# A minibinder against a PPOX class enzyme from Amycolatopsis

A tryptophan on a loop was the landmark of this site on the target, a PPOX class probable F420-dependent enzyme from Amycolatopsis. Beside it ran strands bearing a phenylalanine and a tyrosine, with a leucine-rich loop and a helix beyond. All structures and outcomes here were computed, and none was checked by experiment.

Target sequence: MPELTAECRSMIEGRNFAYLGTIRSDGSAAVTPVWVDLIDDHVVVNGAAGRAWTKHLLADPRVTVCVTSLLNPYQCVTINGRVVAHESDDNAEHFAKLVTKYRGGRSLSKLLPDGQQRVIFKIAVDRFGYRTEDPPEETRDLVSASRK

Starting binder: SFLDDLSDEEKKFLKEFIEILKKNKDGKNRKDLEKKLKDFIKKVKKNDDLSSDMKTMFTAHAALILSFIDDPQAVPAIRLVYAQMQQFLKPKI

This is the structural model for those sequences.
């Protein structure tokens, strides 16, 4: 199994945009925006029970994760992986971690509807890629030389 | 945290961007879209109430769409950025 590089780790751990590619029952691909975590070099996602994508992963463990930088859409990590474990997110503890990462800790009760069950999926990384290009020219005056 | 620190002005700009994208999801009026995105970037850069990160984020993602403005891939680019901006308002995960 390949080890994630520091750059890829940083992208997954950071507050960035993430997408999950899953396999529908007819074999076609679905792409869903998700929140991601990284625990012991496994990509971890969390979803409400009953979402199409959570059902896809329960039926077929094949999964793709794409993470793009919040500040540079030309910077991305691509992961081909498989679900190796899933479990109920008792008391939404992992979801609270994701809410803190992406929204701040004050919002949990506002974001978790009563009775919603959450599922944690642990994704082993089979292959990964990293690509980065200079950010769009339009941003260059916003990140001026005094920062680097 | 990032979202807890969004100002009322930053939320207003986010909603404006979402509306531009929503009205143009089918890609049928590319000249109007191009004008609106260029004007949006100018407004973003001039606004002293937006954080550096939010200015960069808005500008970079509007510029991504502009890079495809004459390309069939503009439609998927618009839809992708629309989905990204929706994550700031309400999680659907």

The 93-residue binder laid helix 3 along the target's Leu70 to Tyr74 loop and its Pro136 to Leu142 stretch. Helix 4 covered the target's Phe17, Tyr19 and Pro33, and the C-terminal tail reached that tryptophan, Trp35. Each round mutated the parent, meaning the best design up to that point. All mutated residues belonged to the binder.

## Helices 3 and 4 and the tail

Round 1 put leucine in place of Ala63 and tryptophan in place of Phe88, which was expected to hurt binding badly. In the parent, Ala63 of helix 3 sat against the target's Pro136 and Glu138, and Phe88 of helix 4 against its Phe17. The variant could not be placed reliably on the target. Either larger side chain may have crowded the interface.

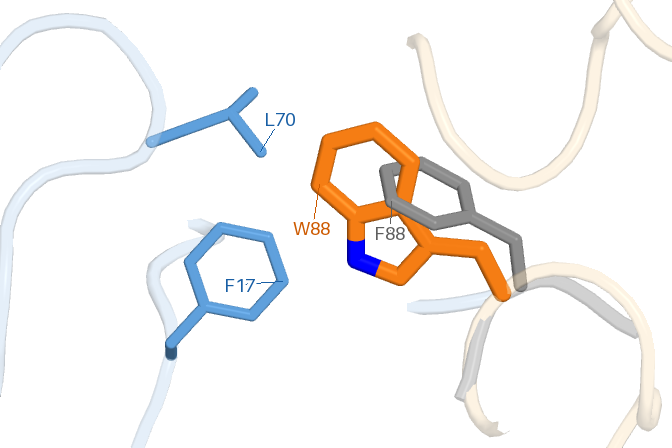
Tryptophan in place of Phe88, overlaid on the parent's pose near target Phe17 and Leu70, with the old side chain gray, the new one orange and the target blue. These views use one predicted model apiece and draw its polar contacts as dashes; the description keeps to bonds found in a majority of the models.

Round 2 tried glycine in place of Ala63 and glutamate in place of Gln84, and it too was expected to hurt greatly. Glycine all but lost the target's Pro136 and Glu138. On helix 4, glutamate kept the glutamine's contact with target Phe17 and hydrogen bond to Tyr19, but brought a charge among those rings. Alanine may have suited position 63 by filling a small space while supporting the helix, although neither round tested it separately.

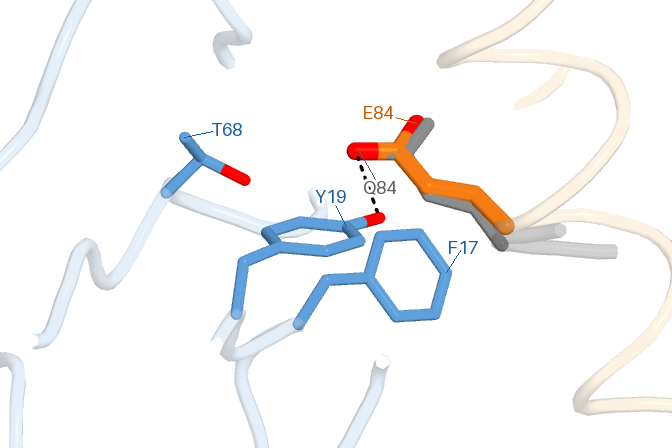
Glutamate in place of Gln84, with target Phe17, Tyr19 and Thr68.

Round 3 brought leucine in place of Ser52, leucine in place of Ala83 and asparagine in place of Ile93, a set expected to help. Where serine had only grazed the target's Leu142, Leu52 of helix 3 rested on it and on Ser146. Leu83 of helix 4 reached target Pro33, where alanine had made no lasting contact. In the tail, Asn93 kept the isoleucine's contacts with target Val34, Trp35 and Arg118, adding hydrogen bonds to the backbone of Trp35 and Asn46 and from its own backbone to Arg51. Both nonpolar burial and polar pairing could have contributed, and all three mutations were carried forward.

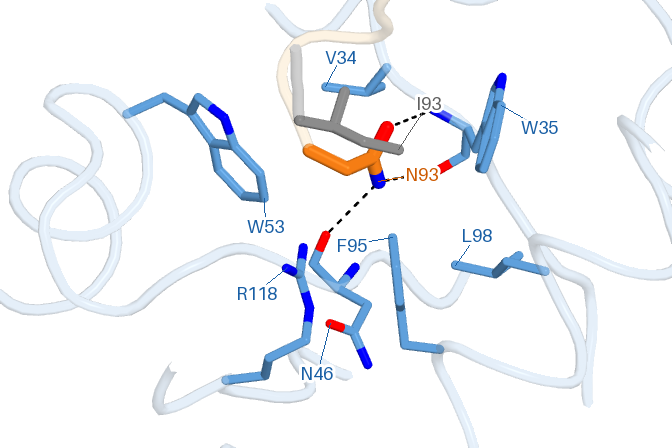
Asparagine in place of Ile93, with target Val34, Trp35, Asn46 and Arg118 among its neighbors.

Asparagine in place of Ser67 and threonine in place of Gln84 followed in round 4 and were also expected to help. Position 67, on helix 3, only skimmed the target's Tyr74 before and after. The shorter Thr84 kept the contact with target Phe17 and the hydrogen bond to Tyr19, but gave up packing on Tyr19 and a hydrogen bond to Thr68. Nearby, the binder's Gln87 gained target Val34. These contacts did not clearly explain the improvement. Both mutations joined the parent.

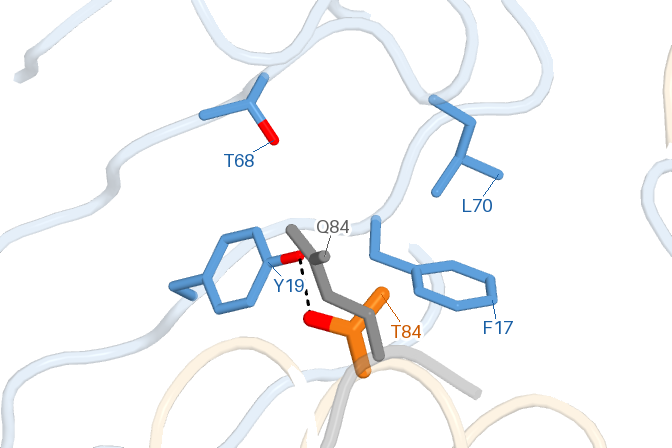
Threonine in place of Gln84, with target Phe17, Tyr19, Thr68 and Leu70.

In round 5, glutamine in place of Thr56 and tryptophan in place of Lys92 were expected to hurt. Gln56, on helix 3, still met the target's Leu71 and Thr139 and added a hydrogen bond to the Leu71 backbone. Trp92 kept the tail's contacts with target Thr32, Arg51 and Trp53 and spread onto Pro33. However, the binder's Leu83 lost Pro33 and its Gln87 lost Val34, so the local gains may have displaced helix 4.

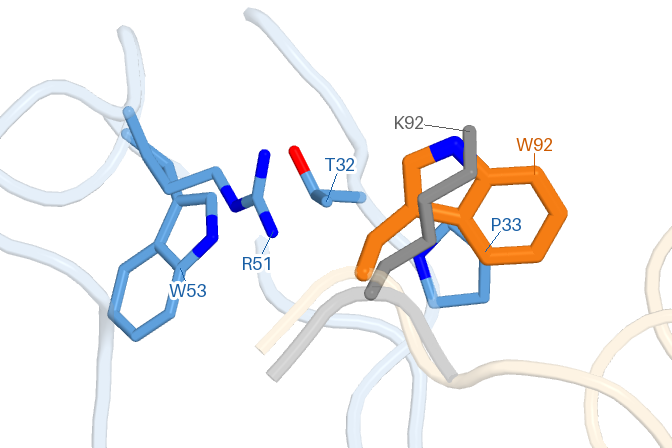
Tryptophan in place of Lys92, with target Thr32, Pro33, Arg51 and Trp53.

Round 6 combined serine in place of Leu52 with phenylalanine in place of Leu80 and was expected to hurt severely. Leu52 had covered the target's Leu142, Ala145 and Ser146, whereas serine merely brushed Arg147. On helix 4, Phe80 kept the leucine's contact with target Tyr19 and added Thr68. The loss of nonpolar cover on the target helix was the more obvious cost.

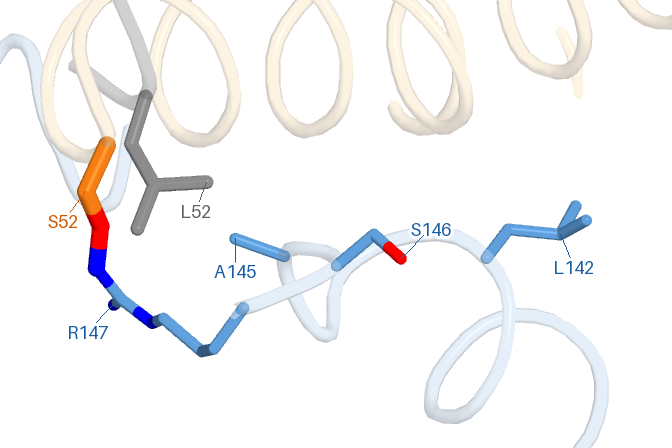
Serine in place of Leu52, with target Leu142, Ala145, Ser146 and Arg147.

## Helix 3 and the N-terminal loop

Round 7, with phenylalanine in place of Leu64 and aspartate in place of Asn67, was expected to make little difference, so the parent stayed. Phe64 lay on the target's Pro73 and Tyr74 just as leucine had. Asp67 turned a glancing contact with Tyr74 into a hydrogen bond but set its negative charge near target Glu138, and those effects may have canceled.

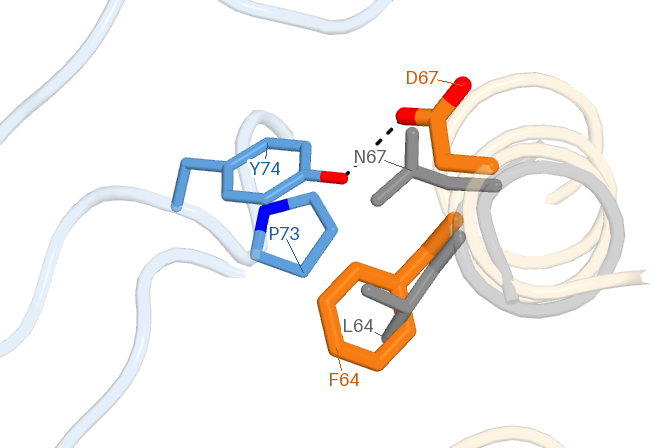
Phenylalanine in place of Leu64 and aspartate in place of Asn67, with target Pro73 and Tyr74.

Round 8 introduced glutamate in place of Asp4, phenylalanine in place of Ala60 and tyrosine in place of Phe88, together expected to hurt a great deal. Glu4, in the N-terminal loop, lost the aspartate's salt bridge to target Arg15, while Tyr88 reproduced the old contacts. Ala60 had nestled against the target's Pro73 and Pro136. The new ring also reached Asn72 and Thr139, but the binder's Thr56 lost Thr139 and its His61 lost Leu70, as though helix 3 had been wedged away.

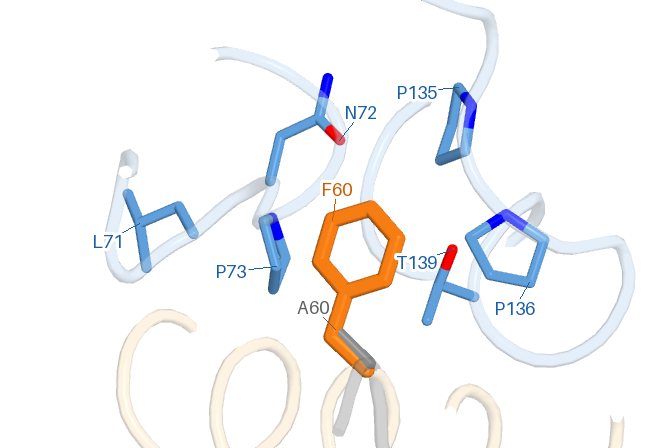
Phenylalanine in place of Ala60, with target Asn72, Pro73, Pro136 and Thr139 among its neighbors.

Isoleucine in place of Thr56 and serine in place of Ala60, in round 9, were expected neither to help nor to hurt, and were not kept. Ile56, branched like threonine but nonpolar, stayed on target Leu71 and traded Thr139 for Leu142 and Val143. Ser60 fitted against the same prolines as alanine, suggesting that a small polar residue was acceptable there.

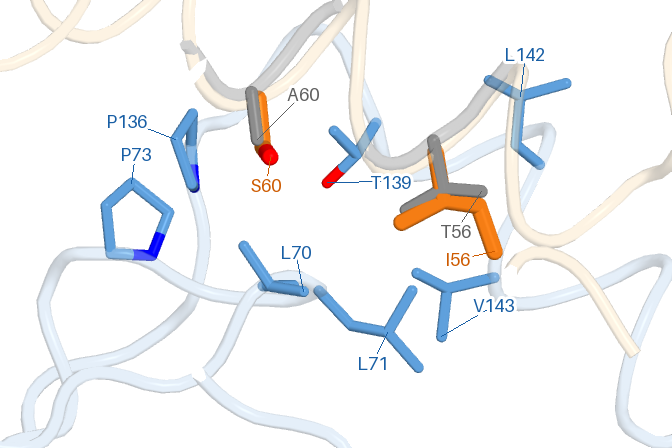
Isoleucine in place of Thr56 and serine in place of Ala60, with target Leu71, Pro73, Pro136, Thr139, Leu142 and Val143.

Round 10 used phenylalanine in place of Leu3, asparagine in place of Thr59 and tryptophan in place of Asn93, and was expected to hurt heavily. In the N-terminal loop, Phe3 held the target's Arg15 and Leu70 but lost Tyr102. Thr59 of helix 3 had sat snugly on target Glu138, Thr139 and Leu142, a fit that asparagine largely gave up. Trp93 added target Pro33, Trp53 and a backbone link to Ala48, but lost the asparagine's hydrogen bonds to the Trp35 and Asn46 backbone. Either end of the interface could have been responsible.

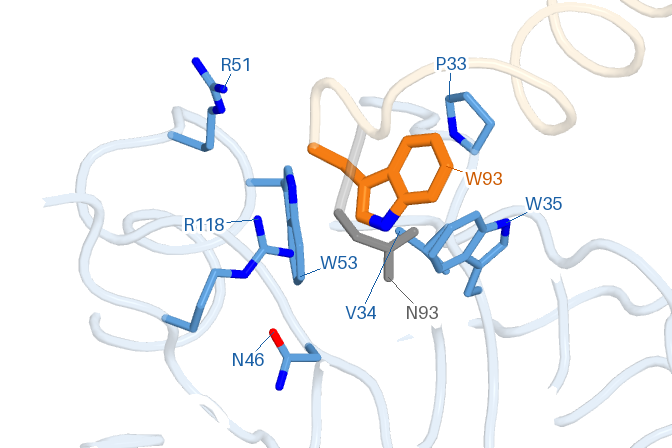
Tryptophan in place of Asn93, with target Pro33, Val34, Trp35, Asn46 and Trp53.

## The rim of the site and helix 2

In round 11, tyrosine in place of Leu3 and phenylalanine in place of Lys45 were expected to hurt sharply. No dependable model of the complex emerged. Leu3 had touched the target's Arg15, Leu70 and Tyr102. Lys45 of helix 2 had lain on target Leu142, with a salt bridge to Asp141 and a hydrogen bond to the Glu138 backbone. A phenyl ring could supply neither polar interaction, which was one plausible cause.

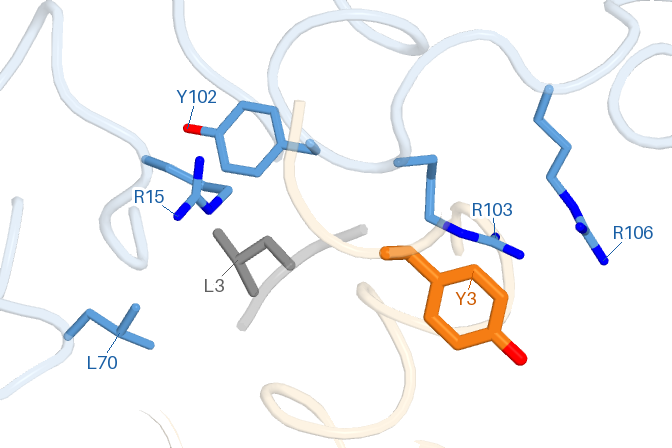
Tyrosine in place of Leu3, with target Arg15, Leu70, Tyr102, Arg103 and Arg106.

Round 12 paired methionine in place of Leu3 with lysine in place of Gln87, a change expected to hurt. Met3 retained only target Arg15. On helix 4, Lys87 kept the target's Phe17 and Val34 but moved from Pro33 to Trp35, and the binder's Lys92 let go of target Thr32, Arg51 and Trp53. The long, charged side chain may have unsettled the neighboring tail.

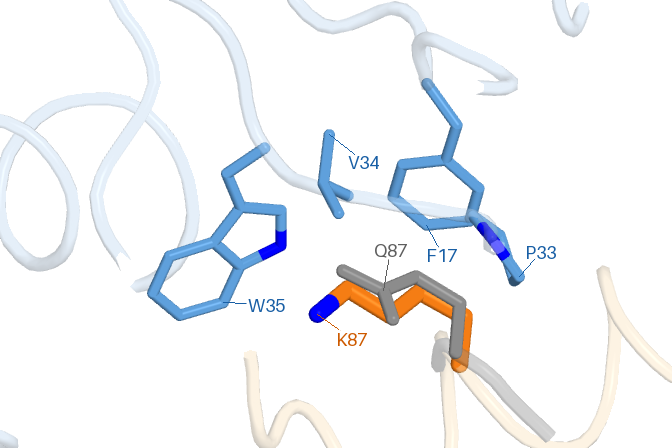
Lysine in place of Gln87, with target Phe17, Pro33, Val34 and Trp35.

Lysine in place of Phe2 and tyrosine in place of Thr56 made up round 13 and were expected to hurt considerably. Phe2, in the N-terminal loop, had covered the target's Leu70 and Leu71, while lysine found no stable partner. Tyr56 added target Pro135, Leu142 and a hydrogen bond to Thr139, but the binder's Lys45 slipped off Leu142 and its Leu52 off Ser146. Uncovered leucines and a crowded helix 3 were both possible costs.

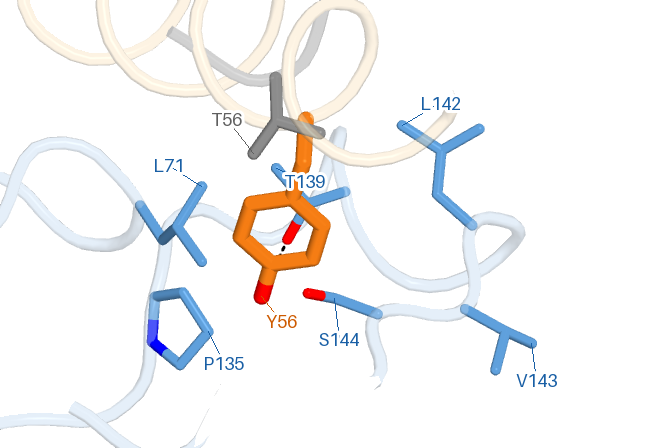
Tyrosine in place of Thr56, with target Leu71, Pro135, Thr139 and Leu142.

## The two termini and the helical faces

Round 14 set alanine in place of Leu3, phenylalanine in place of Pro91 and phenylalanine in place of Asn93, and was expected to hurt substantially. Ala3 hardly reached the target. Phe91 extended the proline's contact with target Trp35 to Phe95 and Leu111, but removed a ring that restrains the backbone. Phe93, like tryptophan earlier, lacked the side-chain hydrogen bonds to the target's Trp35 and Asn46. The tail seemed to depend more on shape and polar pairing than on bulk.

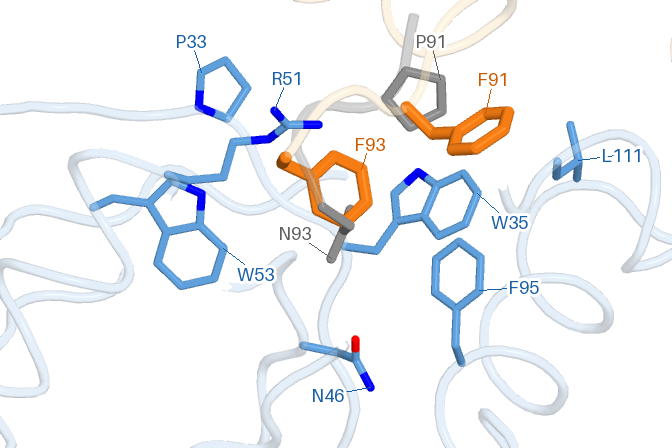
Phenylalanine in place of both Asn93 and Pro91, with target Trp35, Asn46, Phe95 and Leu111 among their neighbors.

Little change was expected from round 15, which had asparagine in place of Asp5, isoleucine in place of Leu52 and phenylalanine in place of Leu64. Asn5 preserved the N-terminal loop's hydrogen bond to target Ser107 without needing a charge. Ile52 lost target Ala145 but still covered Leu142 and Ser146, and Phe64 again matched leucine on Pro73 and Tyr74. The parent was retained.

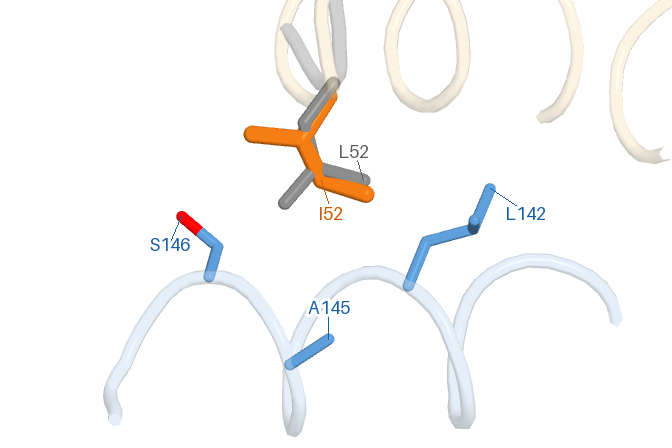
Isoleucine in place of Leu52, with target Leu142, Ala145 and Ser146.

Round 16 put alanine in place of Leu3 and glutamine in place of Lys92, with no real effect expected, and the parent again stayed. Ala3 gave up the target's Arg15, Leu70 and Tyr102, while the binder's Asp5 gained a salt bridge to Arg103. Gln92 kept the contact with target Thr32 and the hydrogen bonds to Arg51 and Trp53, which came from its backbone and so needed no lysine. Since Ala3 was tolerated here, the tail mutations became the likelier culprits in round 14.

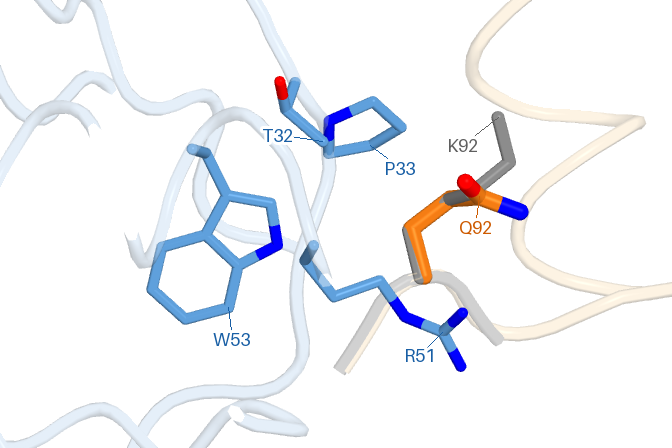
Glutamine in place of Lys92, with target Thr32, Pro33, Arg51 and Trp53.

In round 17, methionine in place of Leu52, valine in place of Ala60 and aspartate in place of Leu83 were expected to hurt badly. Met52 held only Leu142 on the target helix. Val60 reached past the prolines to target Leu71 and Thr139, and the binder's Thr56 lost Thr139, as it had beside Phe60. Asp83 almost left target Pro33, a nonpolar ring with little to offer a carboxylate. Any of the three could have contributed.

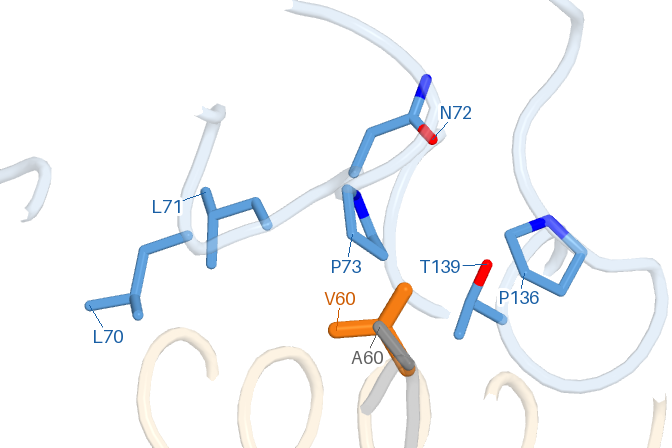
Valine in place of Ala60, with target Leu71, Pro73, Pro136 and Thr139.

Round 18 combined glutamate in place of Asp4 with phenylalanine in place of Leu80 and was expected to help. Glu4 lost the salt bridge to target Arg15 and found no lasting replacement, and the binder's Phe2 and Leu3 left target Leu70. Phe80 kept target Tyr19 and extended to Thr68 and Pro73, making its broad ring the likelier source of the gain. Both mutations were kept. In hindsight, the result pointed toward Ser52 in round 6 and away from Glu4 in round 8.

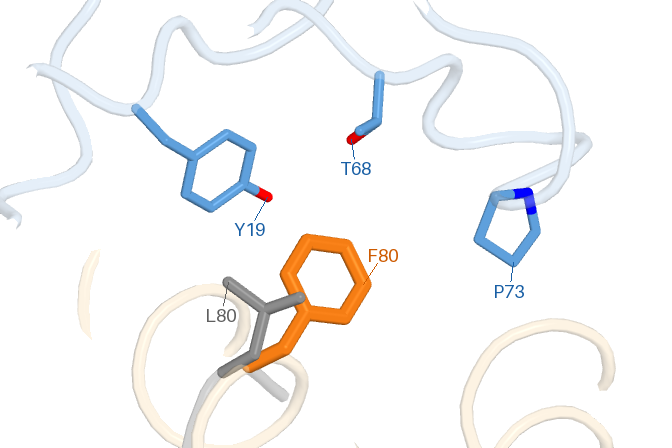
Phenylalanine in place of Leu80, with target Tyr19, Thr68 and Pro73.

## The interface as a whole

The best design came from round 18 and carried Glu4, Leu52, Asn67, Phe80, Leu83, Thr84 and Asn93. Its interface was modelled with confidence, and it was predicted to bind far better than the starting design.

Final binder: SFLEDLSDEEKKFLKEFIEILKKNKDGKNRKDLEKKLKDFIKKVKKNDDLSLDMKTMFTAHAALILNFIDDPQAVPAIRFVYLTMQQFLKPKN

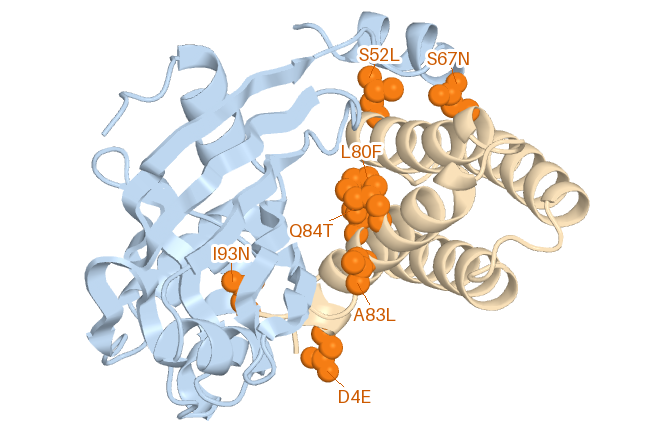
The whole final complex, with the target pale blue, the binder pale orange and side chains that differ from the start as orange spheres.

Mutations always came in groups, so these preferences were inferred. On helix 3, the predictions favored leucine or isoleucine at 52 over the target's Leu142, threonine or isoleucine at 56, and threonine at 59. They favored small residues against the target's prolines, with alanine or serine at 60 and alanine at 63, while 64 accepted leucine or phenylalanine. Lys45 of helix 2 appeared worth keeping beside target Glu138.

On helix 4, the predictions favored phenylalanine at 80 on the target's Tyr19, leucine at 83 on Pro33, threonine at 84 to hydrogen bond with Tyr19, and glutamine at 87 and phenylalanine at 88 against Phe17. In the tail they favored Pro91 on target Trp35, lysine or glutamine at 92, and asparagine at 93 to pair with the target backbone. The N-terminal contacts at 3 and 4 looked dispensable. The designs predicted to bind worse suggested avoiding bulk at 60 and 63, aromatic rings at 56 and along the tail, and charges at 83, 84 and 87, even where such a side chain made new contacts of its own.